Scientist: The binder covers a surface of helices, loops and strands on a PadR family transcriptional regulator from Halonotius.

The target sequence is MNDLSAFQRDLLFVVVSLDDPYGLGIKSELEAYQDREINPGQLYPNLNELAERGYLDKQQQDKRTNRYVPTEKTRRELATRRQWEAERLDEQTPEAIAQ

The starting minibinder, our first parent sequence, is QSSSEDILLSREEFERAEEAFEKAESGEELKPVAEFFARRVRLPKIRKHLENFLDARSLSDELLSEFLKDLIFEIERELQ

This is the structural model for those sequences.
Amino acid sequence: MNDLSAFQRDLLFVVVSLDDPYGLGIKSELEAYQDREINPGQLYPNLNELAERGYLDKQQQDKRTNRYVPTEKTRRELATRRQWEAERLDEQTPEAIAQ
Amino acid sequence: QSSSEDILLSREEFERAEEAFEKAESGEELKPVAEFFARRVRLPKIRKHLENFLDARSLSDELLSEFLKDLIFEIERELQ
Repeated sequence: MNDLSAFQRDLLFVVVSLDDPYGLGIKSELEAYQDREINPGQLYPNLNELAERGYLDKQQQDKRTNRYVPTEKTRRELATRRQWEAERLDEQTPEAIAQ
Repeated sequence: QSSSEDILLSREEFERAEEAFEKAESGEELKPVAEFFARRVRLPKIRKHLENFLDARSLSDELLSEFLKDLIFEIERELQ
């Protein structure tokens, strides 16, 4: 996960949260979070790079959209990141202060 | 029908356009398909995506095809 941009990390969190993770669906959800328009020229190349690097499984069907399914690697690394973030936010607890 | 003003497209016309999409082998062959939909679909979100597709100059043919495929999927959902 340290090899990913902030944009790519946000994409992974969005993808894992969606029931139907196709490109424009992912775009729409991330735009709502970031409150900005996301260019398809940024979106599609980054989704495909994440698939090439083993973070997403790109599933293609004839008349269906491409779906970007999170791999076990992604689920594991996001869980580790979430824990790290939670620890940073909880550093001011009484237990952390008493150490 | 959602609205006669929002989508001016029969099911048969949609299927012919989808067939043209499947046969396209380049970004240049994808453009007429997108233009066909842009003239007939007026839903604001979908229209904006079609305009973005027609203005996209940095995407490879493979990624343009993926983008248009997503658009066709969203258009079909509105026909339902």

Colleague: All structures and outcomes here are computed predictions, untested by experiment. Edits carry forward only when a design improves on the parent sequence.

Scientist: Binder Phe67 rests against target Leu24, Pro40 and Tyr44. Should Phe67→Met go into affinity maturation?

Colleague: No, it is predicted to undermine binding. Methionine keeps Pro40 and Tyr44 but loses Leu24, suggesting that the ring spans this hydrophobic patch better.

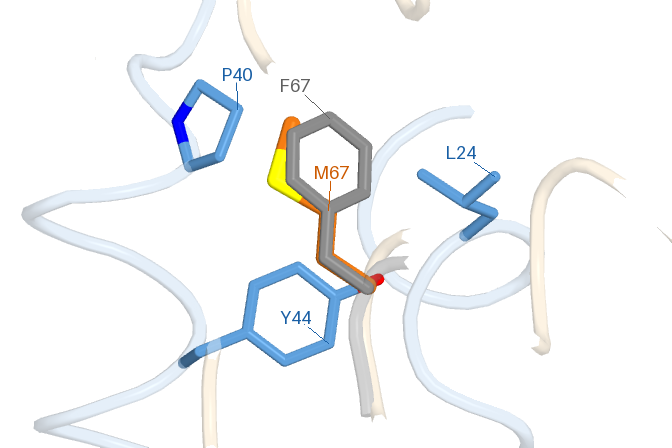
Phe67→Met, with the old side chain gray, the new one orange, and target Leu24, Pro40 and Tyr44 blue. Throughout, dashed lines are the polar contacts of just the one model drawn; the text counts only contacts that most of the models share.

Scientist: Binder Lys69 hydrogen-bonds to the target backbone at Gln61 and Arg64, and touches Arg64 and Thr65. Does Lys69→Tyr outperform the parent sequence?

Colleague: No, predicted performance is on par. Tyrosine only lies against Arg64, so those hydrogen bonds seem replaceable.

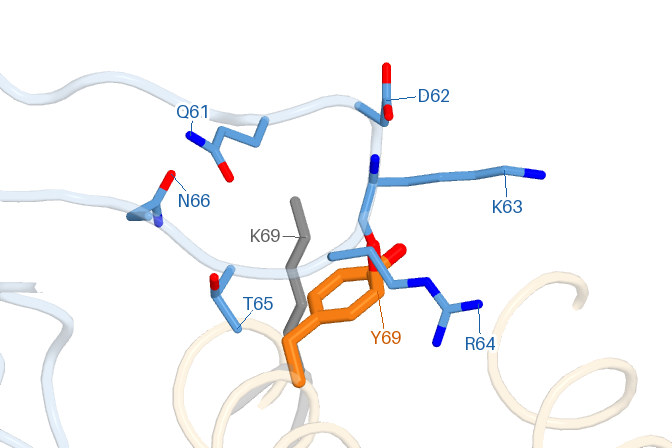
Lys69→Tyr beside target Gln61 through Asn66.

Scientist: Binder Glu22 grazes target Lys63, while Glu66 pairs with target Lys58, touches Tyr44 and hydrogen-bonds to Asn66 and Tyr68. Does Glu22→His + Glu66→Leu hold the target more firmly?

Colleague: No, less firmly in the prediction. Histidine still grazes Lys63, and leucine keeps only Tyr44. The lost polar network is a likely cause, though neither edit is isolated.

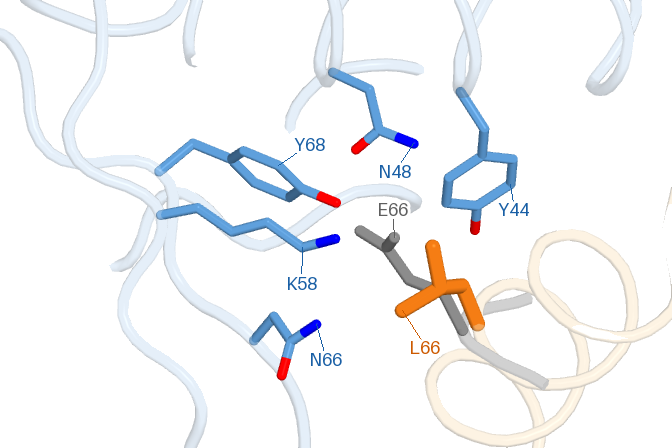
Glu66→Leu with target Tyr44, Lys58, Asn66 and Tyr68.

Scientist: Binder Glu74 touches target Tyr22 and Leu24, hydrogen-bonding to the tyrosine. How does Glu74→Phe alter recognition?

Colleague: Predicted recognition worsens. Phenylalanine touches only Leu24, and binder Phe67 loses that same residue. The ring may disturb neighbouring packing, outweighing new polar contacts elsewhere.

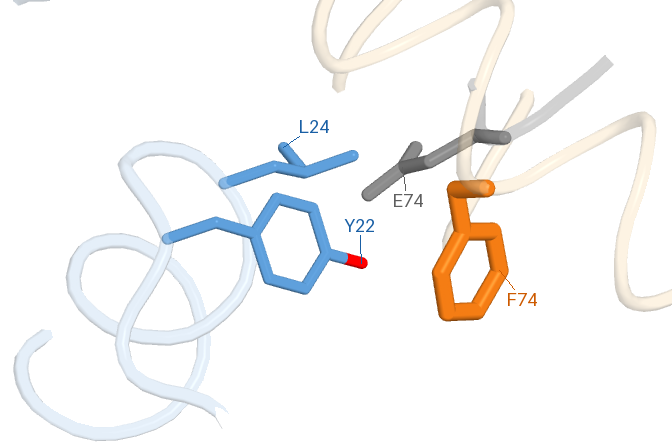
Glu74→Phe with target Tyr22 and Leu24.

Scientist: Binder Leu71 also sits against target Leu24. Does Leu71→Tyr lose affinity?

Colleague: Yes, predicted affinity falls. Tyrosine hardly reaches Leu24, and binder His49 loses its contact there. Perhaps the ring is too bulky for this spot.

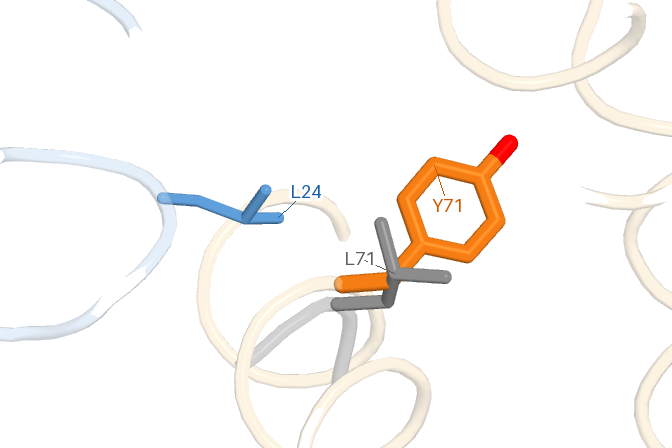
Leu71→Tyr beside target Leu24.

Scientist: Binder Asn52, in helix 3, only brushes target Glu37. What would you anticipate from Asn52→Gln?

Colleague: A predicted improvement, so this becomes the parent sequence. Glutamine hydrogen-bonds to target Lys27 and rests on Pro40. Its extra methylene probably supplies the reach.

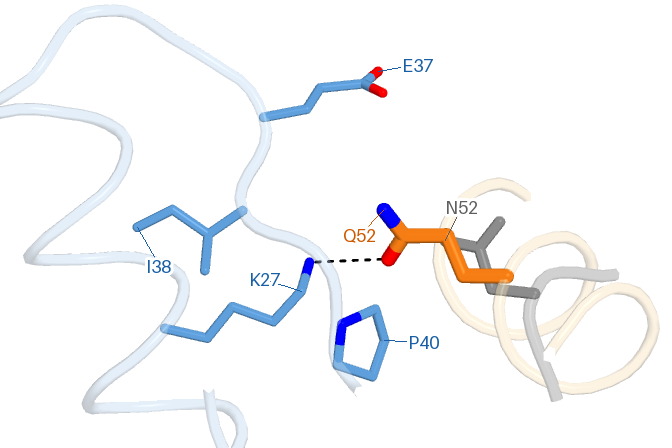
Asn52→Gln with target Lys27, Glu37, Ile38 and Pro40.

Scientist: Back to binder Glu66, which contacts target Tyr44, Lys58, Asn66 and Tyr68. Is Glu66→Asp worth taking forward?

Colleague: Yes, it is expected to boost binding and joins the parent sequence. Aspartate gives up Tyr68 but keeps the others, including the Lys58 salt bridge. Binder Glu62, Leu63 and Lys69 gain contacts with target Lys58, Asn48 and Asn66, respectively, so the shorter acid may let helix 4 settle better.

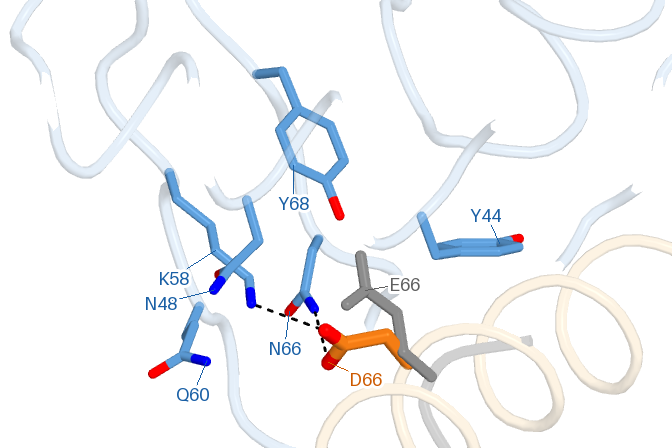
Glu66→Asp with target Tyr44, Asn48, Lys58, Asn66 and Tyr68.

Scientist: Binder Lys48 forms a salt bridge with target Glu37. Is it fair to say Lys48→His beats the parent sequence?

Colleague: No, they are predicted to bind about equally. Histidine touches and hydrogen-bonds to Glu37, which plausibly compensates for the salt bridge.

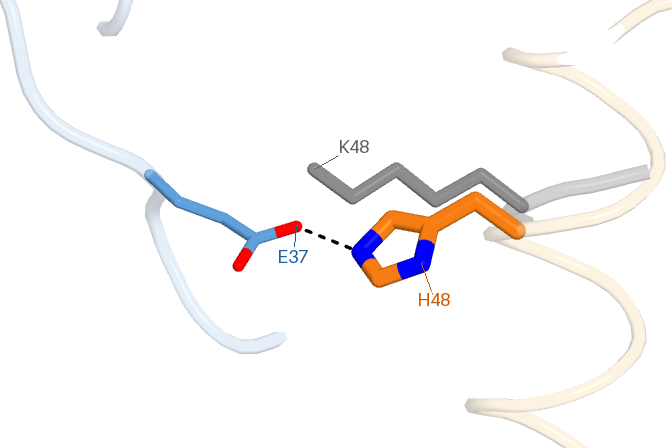
Lys48→His beside target Glu37.

Scientist: Leu59, in a binder loop, nestles against target Gly41 and Pro45. I'm curious whether Leu59→Phe gives a firmer hold.

Colleague: No, the modelled hold is weaker. Phenylalanine finds no stable contact, and binder Leu63 loses target Asn48. The ring probably fits poorly so near the target's backbone.

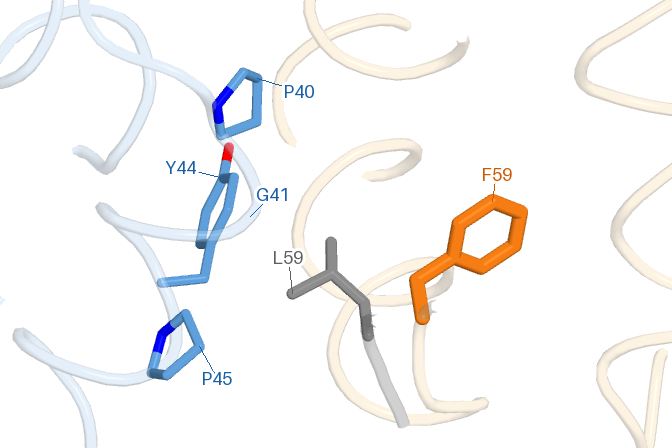
Leu59→Phe with target Pro40, Gly41, Tyr44 and Pro45.

Scientist: Next door, binder Ser58 skims target Gly41. What does Ser58→Gly do to recognition?

Colleague: Predicted recognition is essentially unchanged. Glycine makes no lasting contact, and the serine apparently contributes little.

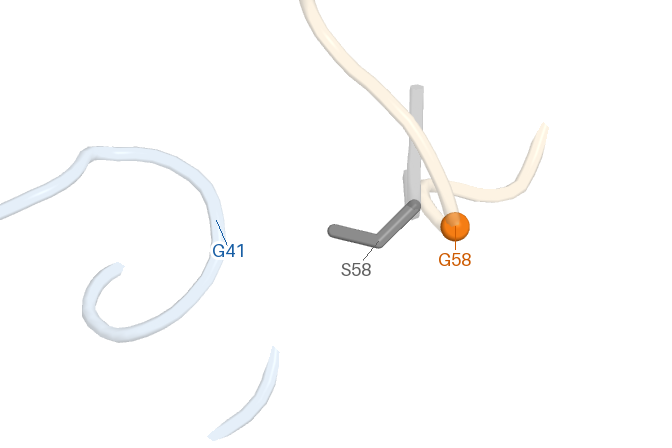
Ser58→Gly beside target Gly41.

Scientist: Binder Phe67 still spans target Leu24, Pro40 and Tyr44. Does Phe67→Ile cost affinity?

Colleague: Yes, the predicted loss is large. Like methionine, isoleucine keeps Pro40 and Tyr44 but misses Leu24. Its short, branched shape may fill the space poorly, though the contacts don't explain the size of the drop.

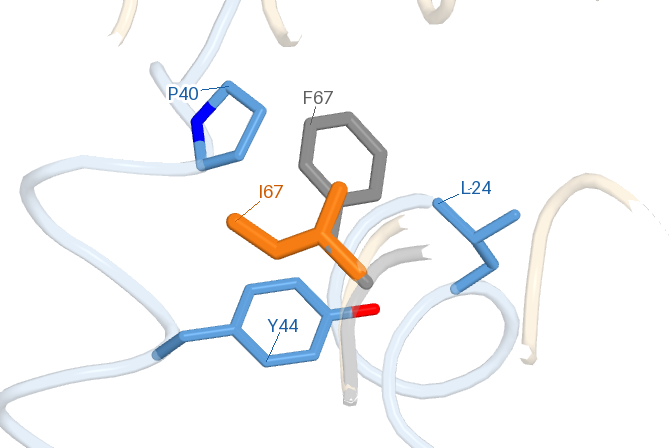
Phe67→Ile with target Leu24, Pro40 and Tyr44.

Scientist: Against those same three target residues, what would you expect from Phe67→Trp?

Colleague: A decline in predicted binding. Tryptophan retains Pro40 and Tyr44, but both it and binder His49 lose Leu24. Phenylalanine's particular shape seems to matter more than size or aromaticity alone.

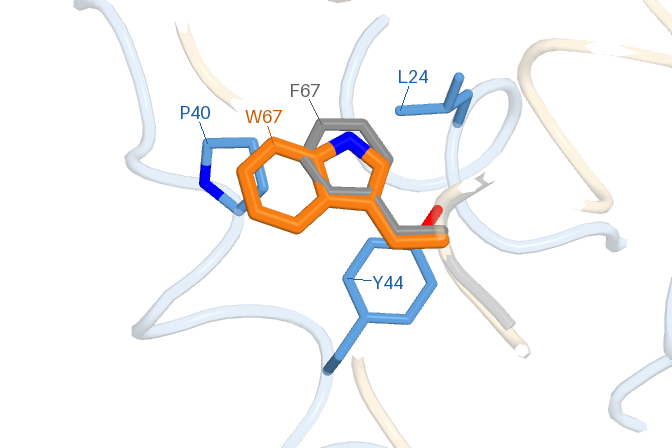
Phe67→Trp with target Leu24, Pro40 and Tyr44.

Scientist: Binder Leu63 lies against target Tyr44, Pro45 and Asn48. Does Leu63→Lys belong in affinity maturation?

Colleague: No, it is expected to weaken binding. Lysine touches the same residues, so the cost may come from placing a charge on a largely nonpolar patch.

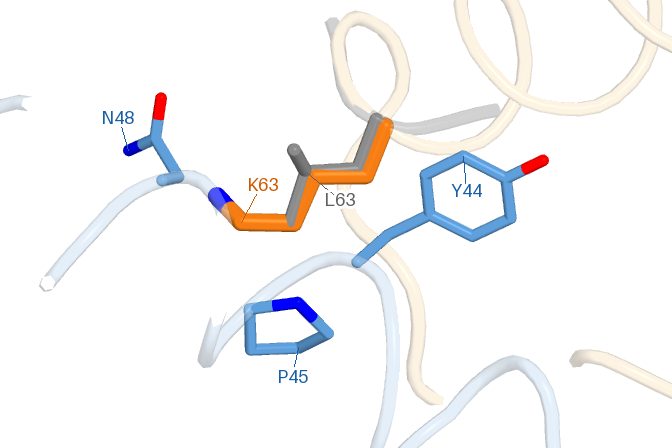
Leu63→Lys with target Tyr44, Pro45 and Asn48.

Scientist: Binder Lys48 pairs with target Glu37, and binder Leu71 touches target Leu24. Does Lys48→Arg + Leu71→Ile outperform the parent sequence?

Colleague: It does in the prediction, and both edits carry forward. Arginine keeps the salt bridge, isoleucine only grazes Leu24, and some hydrogen bonds elsewhere disappear. The contacts don't explain the gain, and neither edit can be credited alone.

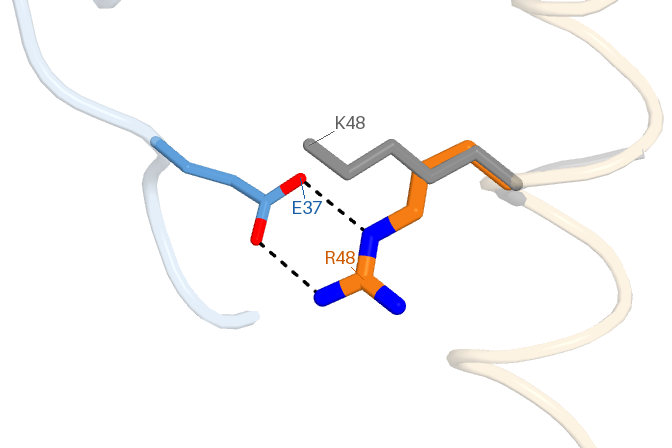
Lys48→Arg beside target Glu37.

Scientist: Binder Asp70 touches target Tyr22 and Leu24, and hydrogen-bonds to Tyr44, Thr65 and the backbone of Gly23 and Leu24. Is the target held more firmly with Asp70→Asn?

Colleague: No, far less firmly, as modelled. Asparagine keeps most contacts but loses the Leu24 backbone bond, and binder Lys69 loses its backbone bonds too. A carboxylate probably suits the exposed NH groups at the start of this target helix better than a neutral amide.

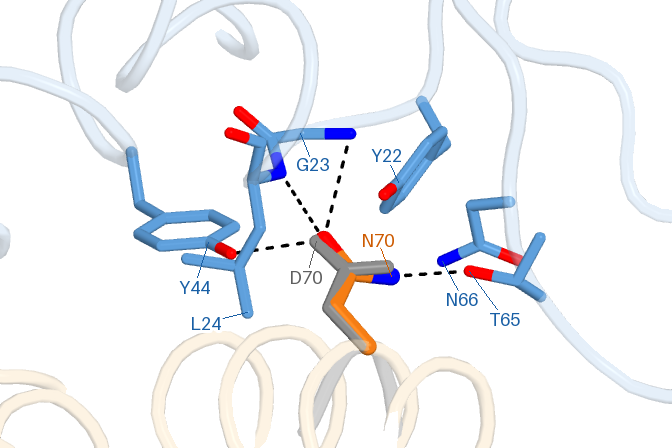
Asp70→Asn with target Tyr22, Gly23, Leu24, Tyr44 and Thr65.

Scientist: Binder Arg48 pairs with target Glu37, while binder Phe73 covers target Tyr22 and Thr65. How does Arg48→Pro + Phe73→His affect recognition?

Colleague: Computed recognition worsens. Histidine keeps both partners, but proline has no consistent contact. The lost salt bridge, proline's strain on helix 3 or the more polar ring could each contribute.

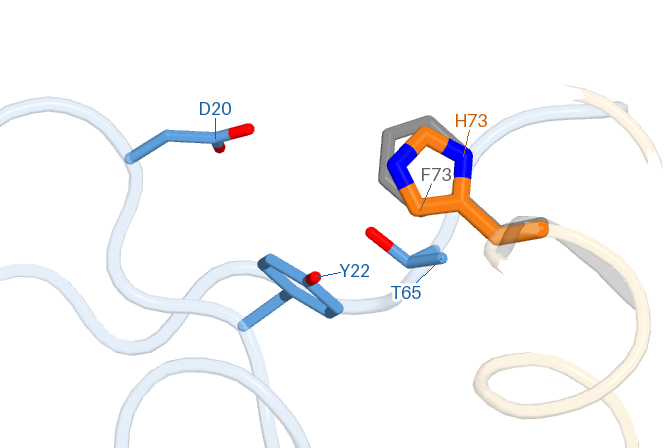
Phe73→His with target Asp20, Tyr22 and Thr65.

Scientist: Binder Glu74 still touches target Tyr22 and Leu24, with a hydrogen bond to Tyr22. Does Glu74→Leu lose affinity?

Colleague: No, predicted affinity is preserved, and the parent sequence stays. Leucine loses the hydrogen bond but, unlike phenylalanine, touches both residues. Fit seems to matter more here than that bond.

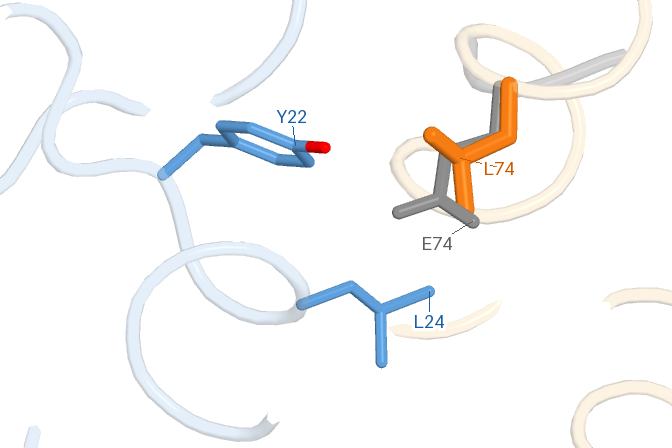
Glu74→Leu with target Tyr22 and Leu24.

Scientist: Which design is best overall?

Colleague: The one carrying Lys48→Arg + Asn52→Gln + Glu66→Asp + Leu71→Ile, predicted to bind far better than the start.

Its sequence is QSSSEDILLSREEFERAEEAFEKAESGEELKPVAEFFARRVRLPKIRRHLEQFLDARSLSDELLSDFLKDIIFEIERELQ

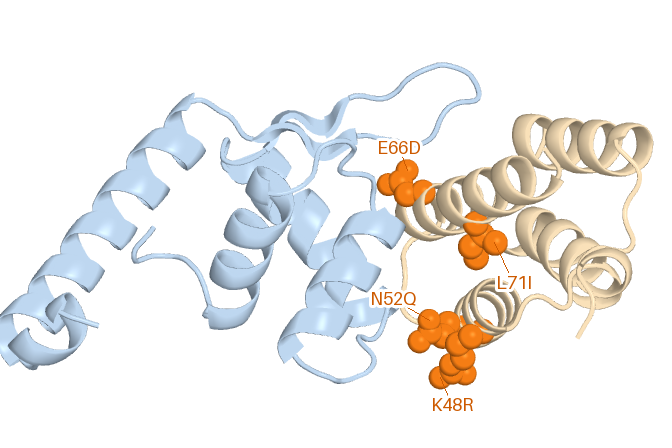
The final complex, with the target pale blue, the binder pale orange, and side chains that differ from the start as orange spheres.

Scientist: So what does this target want from a binder?

Colleague: The predictions favor an interface centred on binder helix 4, with Phe67 spanning target Leu24, Pro40 and Tyr44, and Asp70 meeting the target backbone at Gly23 and Leu24. Around these, they favor leucines at binder positions 59 and 63, a short acid at 66 facing target Lys58, and glutamine at 52 reaching target Lys27. Binder position 48 suits a polar partner for target Glu37, with arginine favored in combination with Ile71. Binder positions 58, 69 and 74 tolerate some change.

The predictions argue against replacing binder Phe67, neutralising Asp70, putting lysine at 63, or introducing bulky rings at 59, 71 or 74.